User: The target is the omega subunit of DNA-directed RNA polymerase from Pseudomonas aeruginosa.

Target sequence: MARVTVEDCLDNVDNRFELVMLATKRARQLATGGKEPKVAWENDKPTVVALREIASGLVDENVVQQEDIVEDEPLFAAFDDEANTEAL

Starting minibinder: SESPVEKLEYIILMILKPPMSKKKMKRLIDRMEDLKIDLADIPDARKSLNRGINLLEKSIKLPEPSPSFIEELFAVLADVLIALAYHND

In silico complex, binder last:
Amino acid sequence: MARVTVEDCLDNVDNRFELVMLATKRARQLATGGKEPKVAWENDKPTVVALREIASGLVDENVVQQEDIVEDEPLFAAFDDEANTEAL
Amino acid sequence: SESPVEKLEYIILMILKPPMSKKKMKRLIDRMEDLKIDLADIPDARKSLNRGINLLEKSIKLPEPSPSFIEELFAVLADVLIALAYHND
């Protein structure tokens, strides 16, 4: 499996919205959150590893949420800071 | 909030929170333009972000976005994610 495609991931997620949400959250967990991947690193960067995890069916919403629950979810809170500018 | 992945995540979260007002669409354009600067050396990412910006610019001119608007935006973001993931070669 040389390169993960959107179609490979869609076997395990319902749509591109879920794919993008899961893959970006997971990539951040792997890059900055100190989380261990469920697949081998293989010298891949976190974005590729996250895609491989999702395409293999080893990472889903539950896994991503469980690892976020152990750590606070400051990104969702930080997103609310932009609501002030969007209200206009 | 500094890395391209973090900026992409912010864009995703903005799209997820209703409502999709015209002011939010303009801010999404600004954010996609900013991300395009970070990804300037990734042609496939630039093309996908331009497609998203164009979609937003057209949608601002409509009384309401098309029924497929949100799906088209996420198709753009999925393509950006793939381009970002596989660029370093």
């Amino acid at each position: 499996m040389a390169r993960v495609t959107v179609e490979d991931c869609l076997d395990n997620v319902d749509n591109r919205f879920e794919l993008v949400m899961l893959a970006t959250k997971r990539a951040r967990q792997l890059a900055t959150g100190g989380k261990e991947p469920k697949v081998a690193w293989e010298n891949d960067k976190p974005t590729v590893v996250a895609l491989r995890e999702i395409a293999s069916g080893l990472v889903d919403e539950n896994v991503v949420q469980q690892e976020d629950i152990v750590e606070d979810e400051p990104l969702f809170a930080a997103f609310d800071d932009e609501a002030n500018t969007e209200a206009l | 909030s500094e890395s391209p992945v973090e900026k992409l995540e912010y864009i995703i979260l903005m799209i997820l929170k209703p409502p999709m007002s015209k002011k939010k669409m303009k801010r999404l354009i600004d954010r996609m333009e900013d991300l395009k600067i970070d990804l300037a050396d990734i042609p496939d990412a630039r093309k996908s972000l331009n497609r998203g910006i164009n979609l937003l610019e057209k949608s601002i001119k409509l009384p309401e976005p098309s029924p497929s608007f949100i799906e088209e935006l996420f198709a753009v973001l999925a393509d950006v994610l793939i381009a970002l993931a596989y660029h370093n070669d």

Model: All structures here are modeled, so every effect on binding is a prediction, not a measurement.

User: What does the binder substitution Ile82→Tyr do?

Model: Predicted affinity is about the same, so the start remains the running best. Like isoleucine, tyrosine at this helix 4 position rests against target Val6 and Leu51. It also reaches Thr5 and hydrogen-bonds to the target backbone from Val4 to Val6, but the pose shifts, with no net benefit.

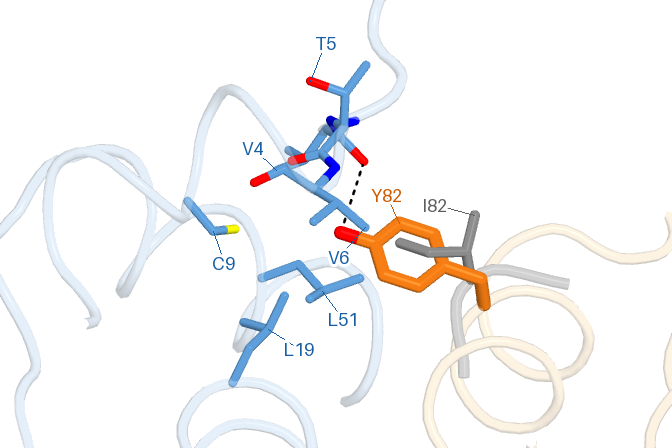
Ile82→Tyr, old side chain gray and new orange, with target residues including Val4, Thr5, Val6 and Leu51 in blue. Only one of the repeated predictions is pictured each time, with dashes for its possible hydrogen bonds; the text counts only contacts that most of the models share.

User: What about Lys17→Val/Tyr86→Leu?

Model: This variant is predicted to diminish binding. Binder Lys17 originally touches target Phe79 and pairs with Asp80, while binder Tyr86 contacts target Arg3, Val48 and the Val4 backbone. The variant cannot be placed reliably, so its contacts are unknown, and neither substitution can be blamed alone.

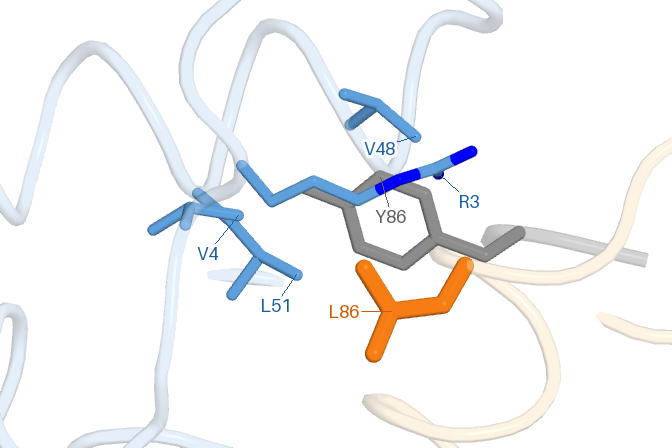
Tyr86→Leu with target Arg3, Val4, Val48 and Leu51.

User: And Lys23→Phe?

Model: It is expected to make little difference and is not kept. Neither side chain at this helix 2 position engages the target consistently.

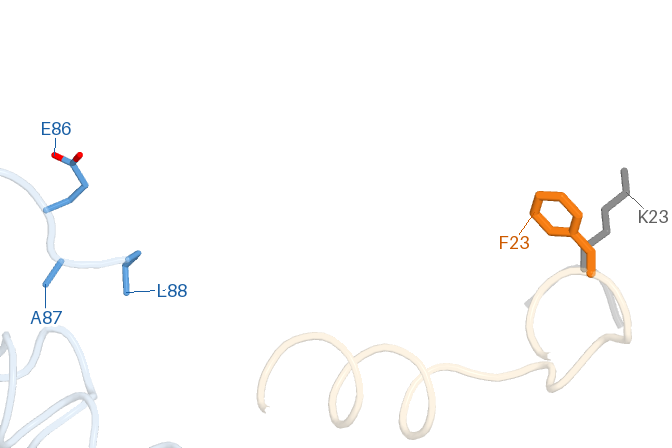
Lys23→Phe with target Glu86, Ala87 and Leu88.

User: How does Glu9→Tyr/Leu13→Ile fare?

Model: Predicted binding holds level, leaving the start in place. In helix 1, position 9 trades a salt bridge to target Arg28 for packing against Thr24, Lys25, Arg28 and Leu75. Position 13 keeps target Phe79 and exchanges Phe76 for Leu75. The gains and losses may cancel.

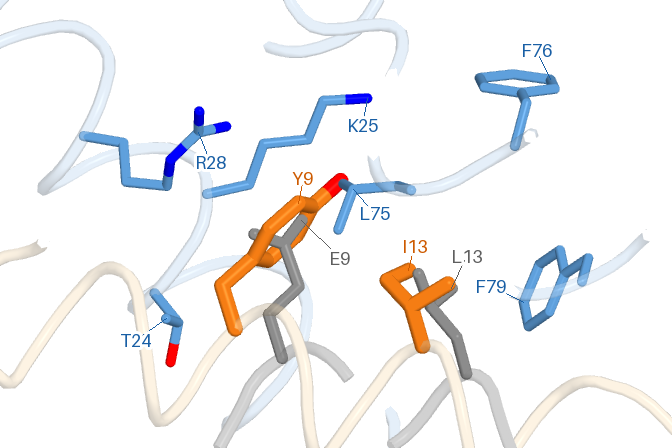
Glu9→Tyr/Leu13→Ile with target Thr24, Lys25, Arg28, Leu75, Phe76 and Phe79.

User: What happens with Met14→Phe?

Model: Predicted affinity increases, and this becomes the running best. The contacts offer no clear reason: methionine in helix 1 touches target Phe79, whereas phenylalanine has no stable partner in this model. Elsewhere, binder His87 gains a backbone hydrogen bond to target Lys45.

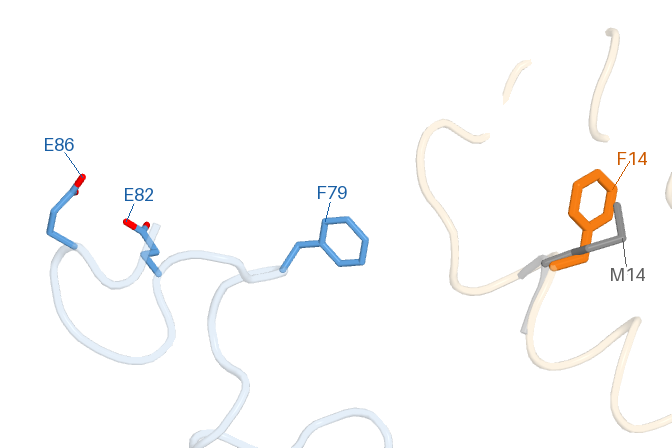
Met14→Phe with target Phe79, Glu82 and Glu86.

User: And Leu16→Asn/Leu84→Met on top of that?

Model: The pair is predicted to boost binding and is carried forward. Position 16 in helix 1 still meets target Phe17, and position 84 in helix 4 keeps its backbone hydrogen bond to target Lys45. Binder Ile12 and Leu13 gain target Phe17 and Met21, respectively, suggesting that helix 1 sits more snugly. Neither substitution can take sole credit.

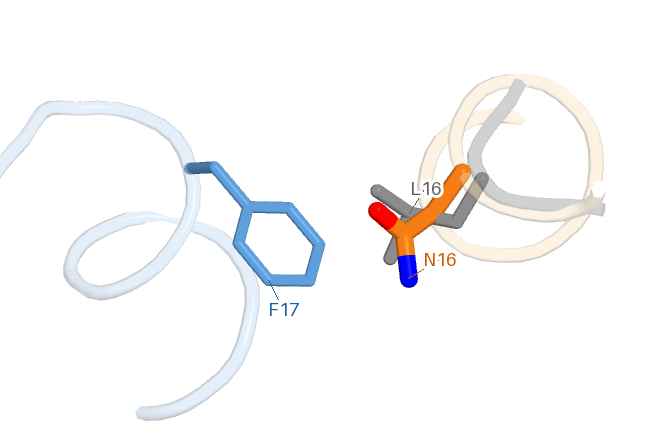
Leu16→Asn with target Phe17, the old binder laid onto the new pose.

User: What does Lys17→Ala do?

Model: It is expected to hurt. Both residues at this loop position only graze target Phe79, so direct contacts explain little. The cost may be indirect, as binder Ile12 loses target Phe17 and binder Ala85 loses its hydrogen bond to target Lys45.

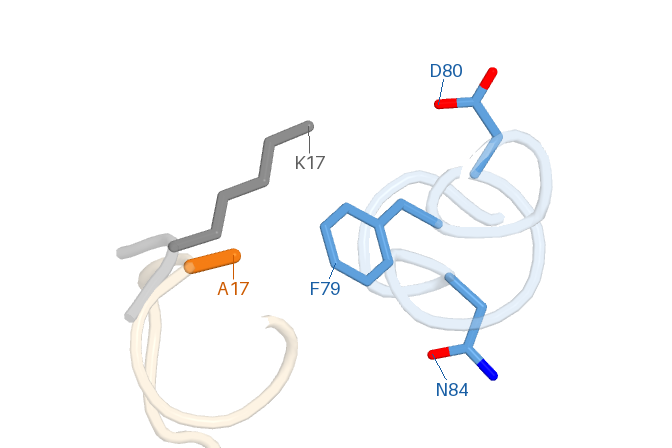
Lys17→Ala with target Phe79, Asp80 and Asn84.

User: How about Tyr86→Trp?

Model: Predicted affinity decreases sharply. Yet tryptophan preserves tyrosine's contacts from helix 4 to target Arg3, Val4 and Val48, including the hydrogen bond to the Val4 backbone. Other binder residues lose contacts with target Phe17, Val20 and Met21, so the larger ring may disturb the wider fit.

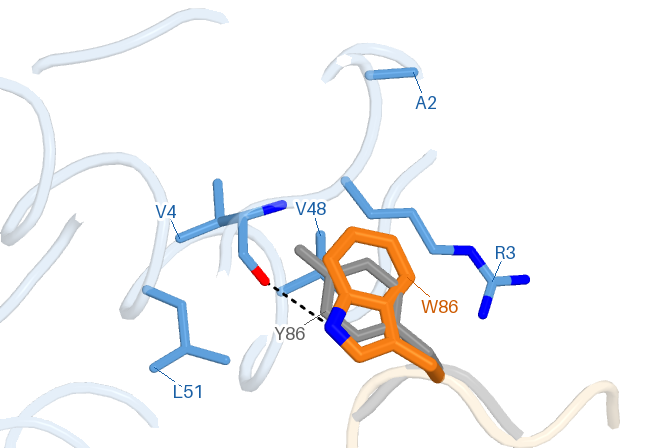
Tyr86→Trp with target Arg3, Val4, Val48 and Leu51.

User: And Asn16→Gln?

Model: Binding is predicted to stay much the same, so Asn16 remains. Both amides lie against target Phe17, which apparently tolerates the extra length.

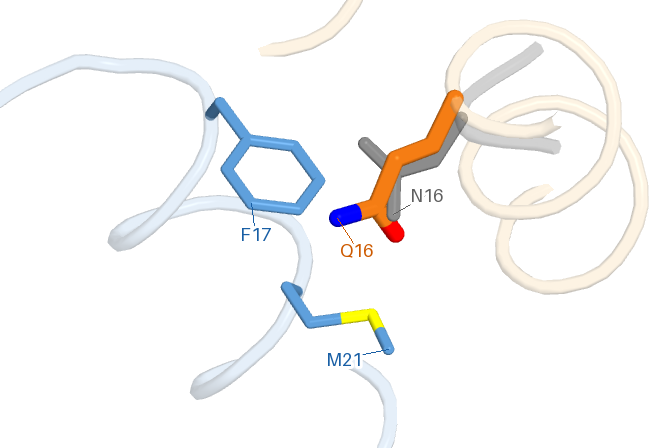
Asn16→Gln with target Phe17 and Met21.

User: What about the reversal Phe14→Met?

Model: This is predicted to diminish binding. In the running best, binder Phe14 does contact target Phe79, and methionine fails to hold that contact. Aromatic packing may explain the preference, although the earlier models show the opposite contact pattern.

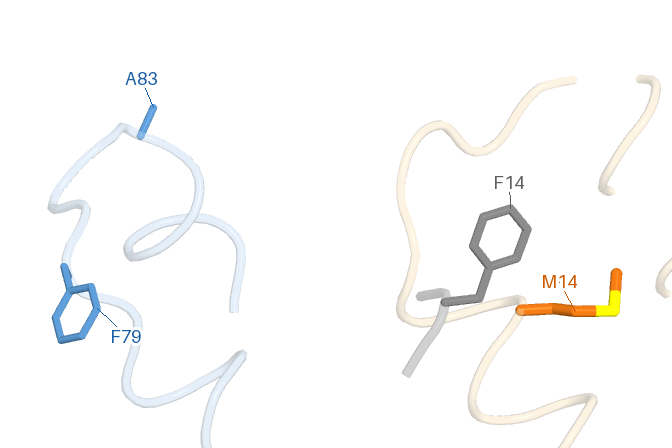
Phe14→Met with target Phe79 and Ala83.

User: How does Glu2→Leu compare?

Model: Predicted affinity hardly moves, and Glu2 stays. Leucine reaches target Phe79 where glutamate has no regular partner, but a contact from this terminal loop seems to add little.

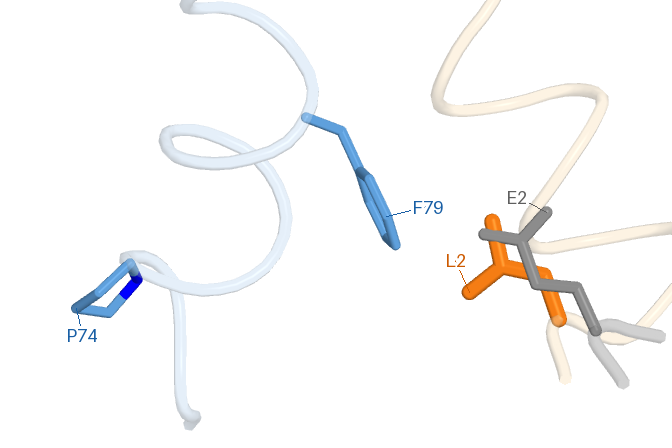
Glu2→Leu with target Pro74 and Phe79.

User: And Glu6→Asp?

Model: It is expected to help, giving a new running best. Glutamate in helix 1 lies against target Arg28 but also near the negatively charged Asp72. The shorter aspartate forms a salt bridge with Arg28, plausibly positioning its charge better while avoiding repulsion.

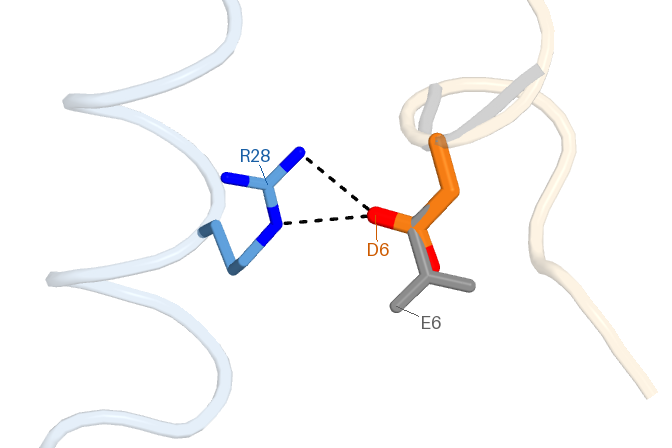
Glu6→Asp with target Arg28.

User: What does Val5→Asn do?

Model: Predicted affinity decreases. Valine in helix 1 sits against target Thr24, whereas asparagine merely brushes Thr47. The salt bridge from binder Asp6 to target Arg28 also disappears, so the small nonpolar side chain may help seat this end of the helix.

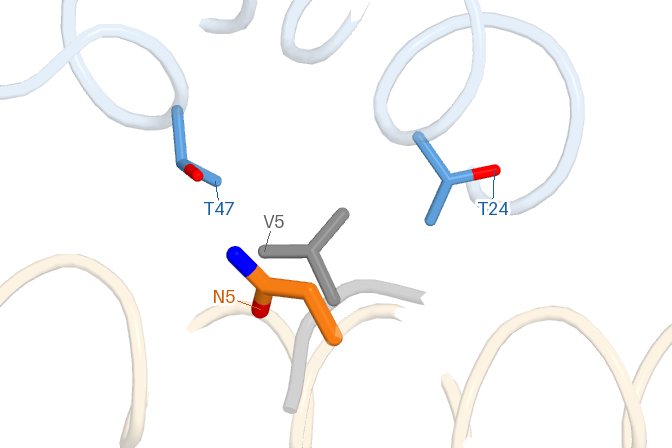
Val5→Asn with target Thr24 and Thr47.

User: How about Ile82→Gln?

Model: This variant is expected to hurt badly. Glutamine keeps target Val6, hydrogen-bonds to its backbone and adds Thr5, but loses Leu51. The hydrogen bond probably cannot repay the cost of putting a polar group on a hydrophobic patch.

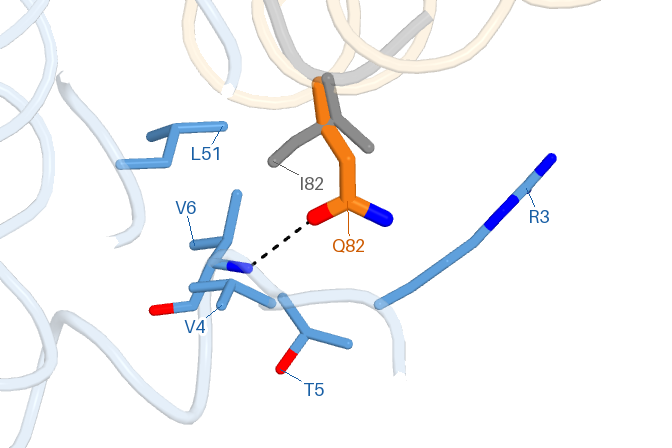
Ile82→Gln with target Thr5, Val6 and Leu51.

User: And Leu13→Lys/Phe14→Met?

Model: Together they are predicted to diminish binding greatly. Binder Leu13 touches target Met21, Phe76 and Phe79, while lysine keeps only Met21. Position 14 also loses target Phe79. Phe14→Met is already unfavorable alone, and a charge facing these aromatic rings probably adds to the cost.

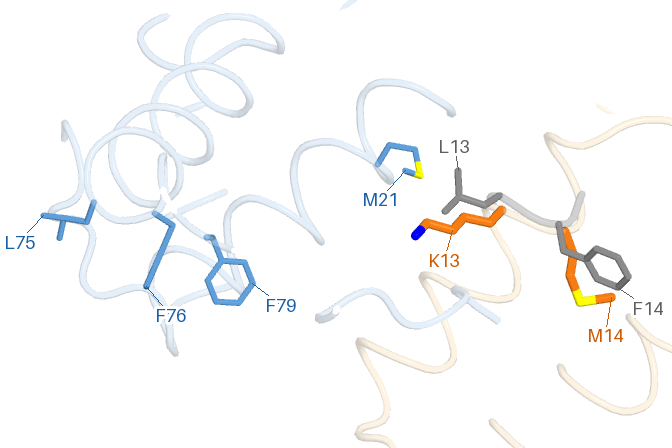
Leu13→Lys/Phe14→Met with target Met21, Leu75, Phe76 and Phe79.

User: What happens with Ile12→Thr?

Model: Predicted affinity increases, making this the running best. Threonine retains isoleucine's contacts from helix 1 to target Phe17, Val20 and Met21. Binder Glu9, Phe74 and Leu81 gain target Thr24, Arg16 and Leu51, respectively, so the smaller branched side chain may let helices 1 and 4 settle closer to the target.

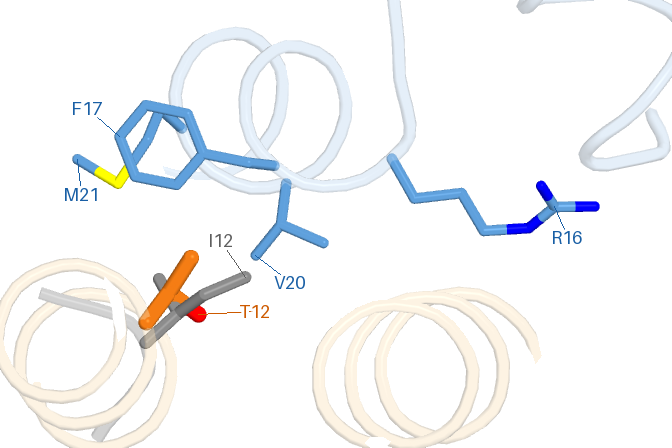
Ile12→Thr with target Arg16, Phe17, Val20 and Met21.

User: What about Met84→Thr?

Model: No real change in binding is expected, and Met84 stays. Both residues hydrogen-bond to target Lys45 through their backbone, which likely makes the side chain less important.

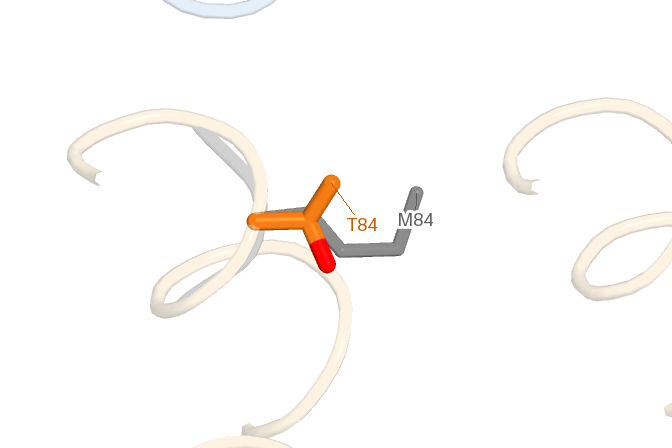
Met84→Thr, with no target residue close enough to draw.

User: And Ile82→Asp?

Model: It is predicted to diminish binding. Aspartate forms a salt bridge with target Arg3 but gives up Val6 and Leu51. Since tyrosine is tolerated here and glutamine is not, the position seems to need a substantial nonpolar surface.

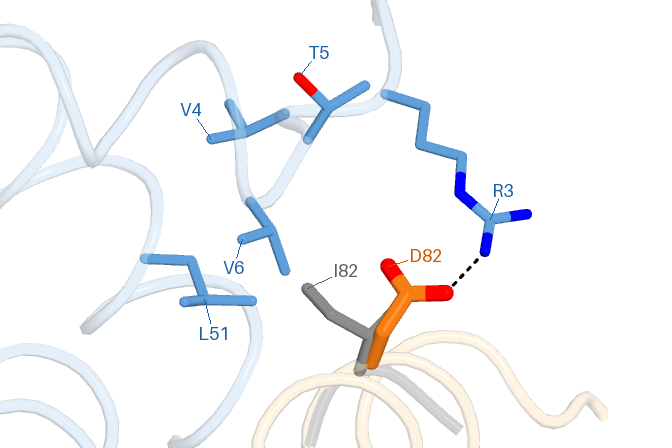
Ile82→Asp with target Arg3, Val6 and Leu51.

User: Which variant is best overall?

Model: The one carrying Glu6→Asp/Ile12→Thr/Met14→Phe/Leu16→Asn/Leu84→Met. Its predicted binding is far better than the start's, and its interface is modeled with confidence.

Final sequence: SESPVDKLEYITLFINKPPMSKKKMKRLIDRMEDLKIDLADIPDARKSLNRGINLLEKSIKLPEPSPSFIEELFAVLADVLIAMAYHND

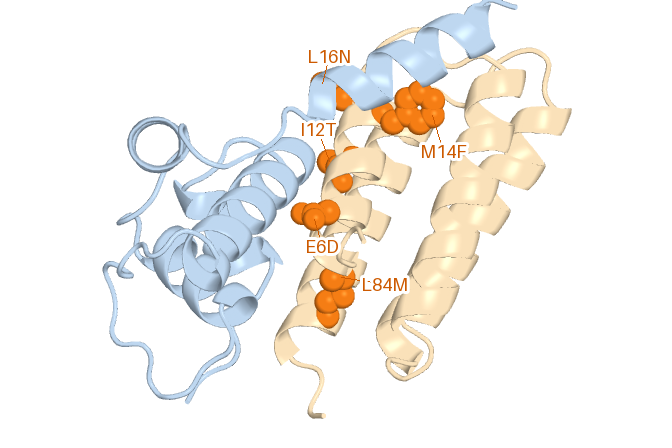
The final complex, target pale blue and binder pale orange, with side chains that differ from the start as orange spheres.

User: What does this target want from a binder?

Model: The predictions favor a largely hydrophobic interface carried by binder helices 1 and 4. On helix 1, they prefer nonpolar Val5 against target Thr24, short acidic Asp6 beside target Arg28, and compact Thr12 against target Phe17, Val20 and Met21. Hydrophobic Leu13 and aromatic Phe14 face target Phe79, while position 16 accepts either amide.

On helix 4, they favor nonpolar Ile82 against target Val6 and Leu51, and Tyr86 against target Arg3, Val4 and Val48. Binder Phe74 and Leu81 add packing, and binder Arg27 and Arg31 pair with target Glu82, though no variant tests those four.

The predictions argue against glutamine or aspartate at 82, tryptophan at 86, asparagine at 5, methionine at 14, alanine at 17 and probably lysine at 13. They give little reason to trade hydrophobic packing for an extra hydrogen bond or salt bridge.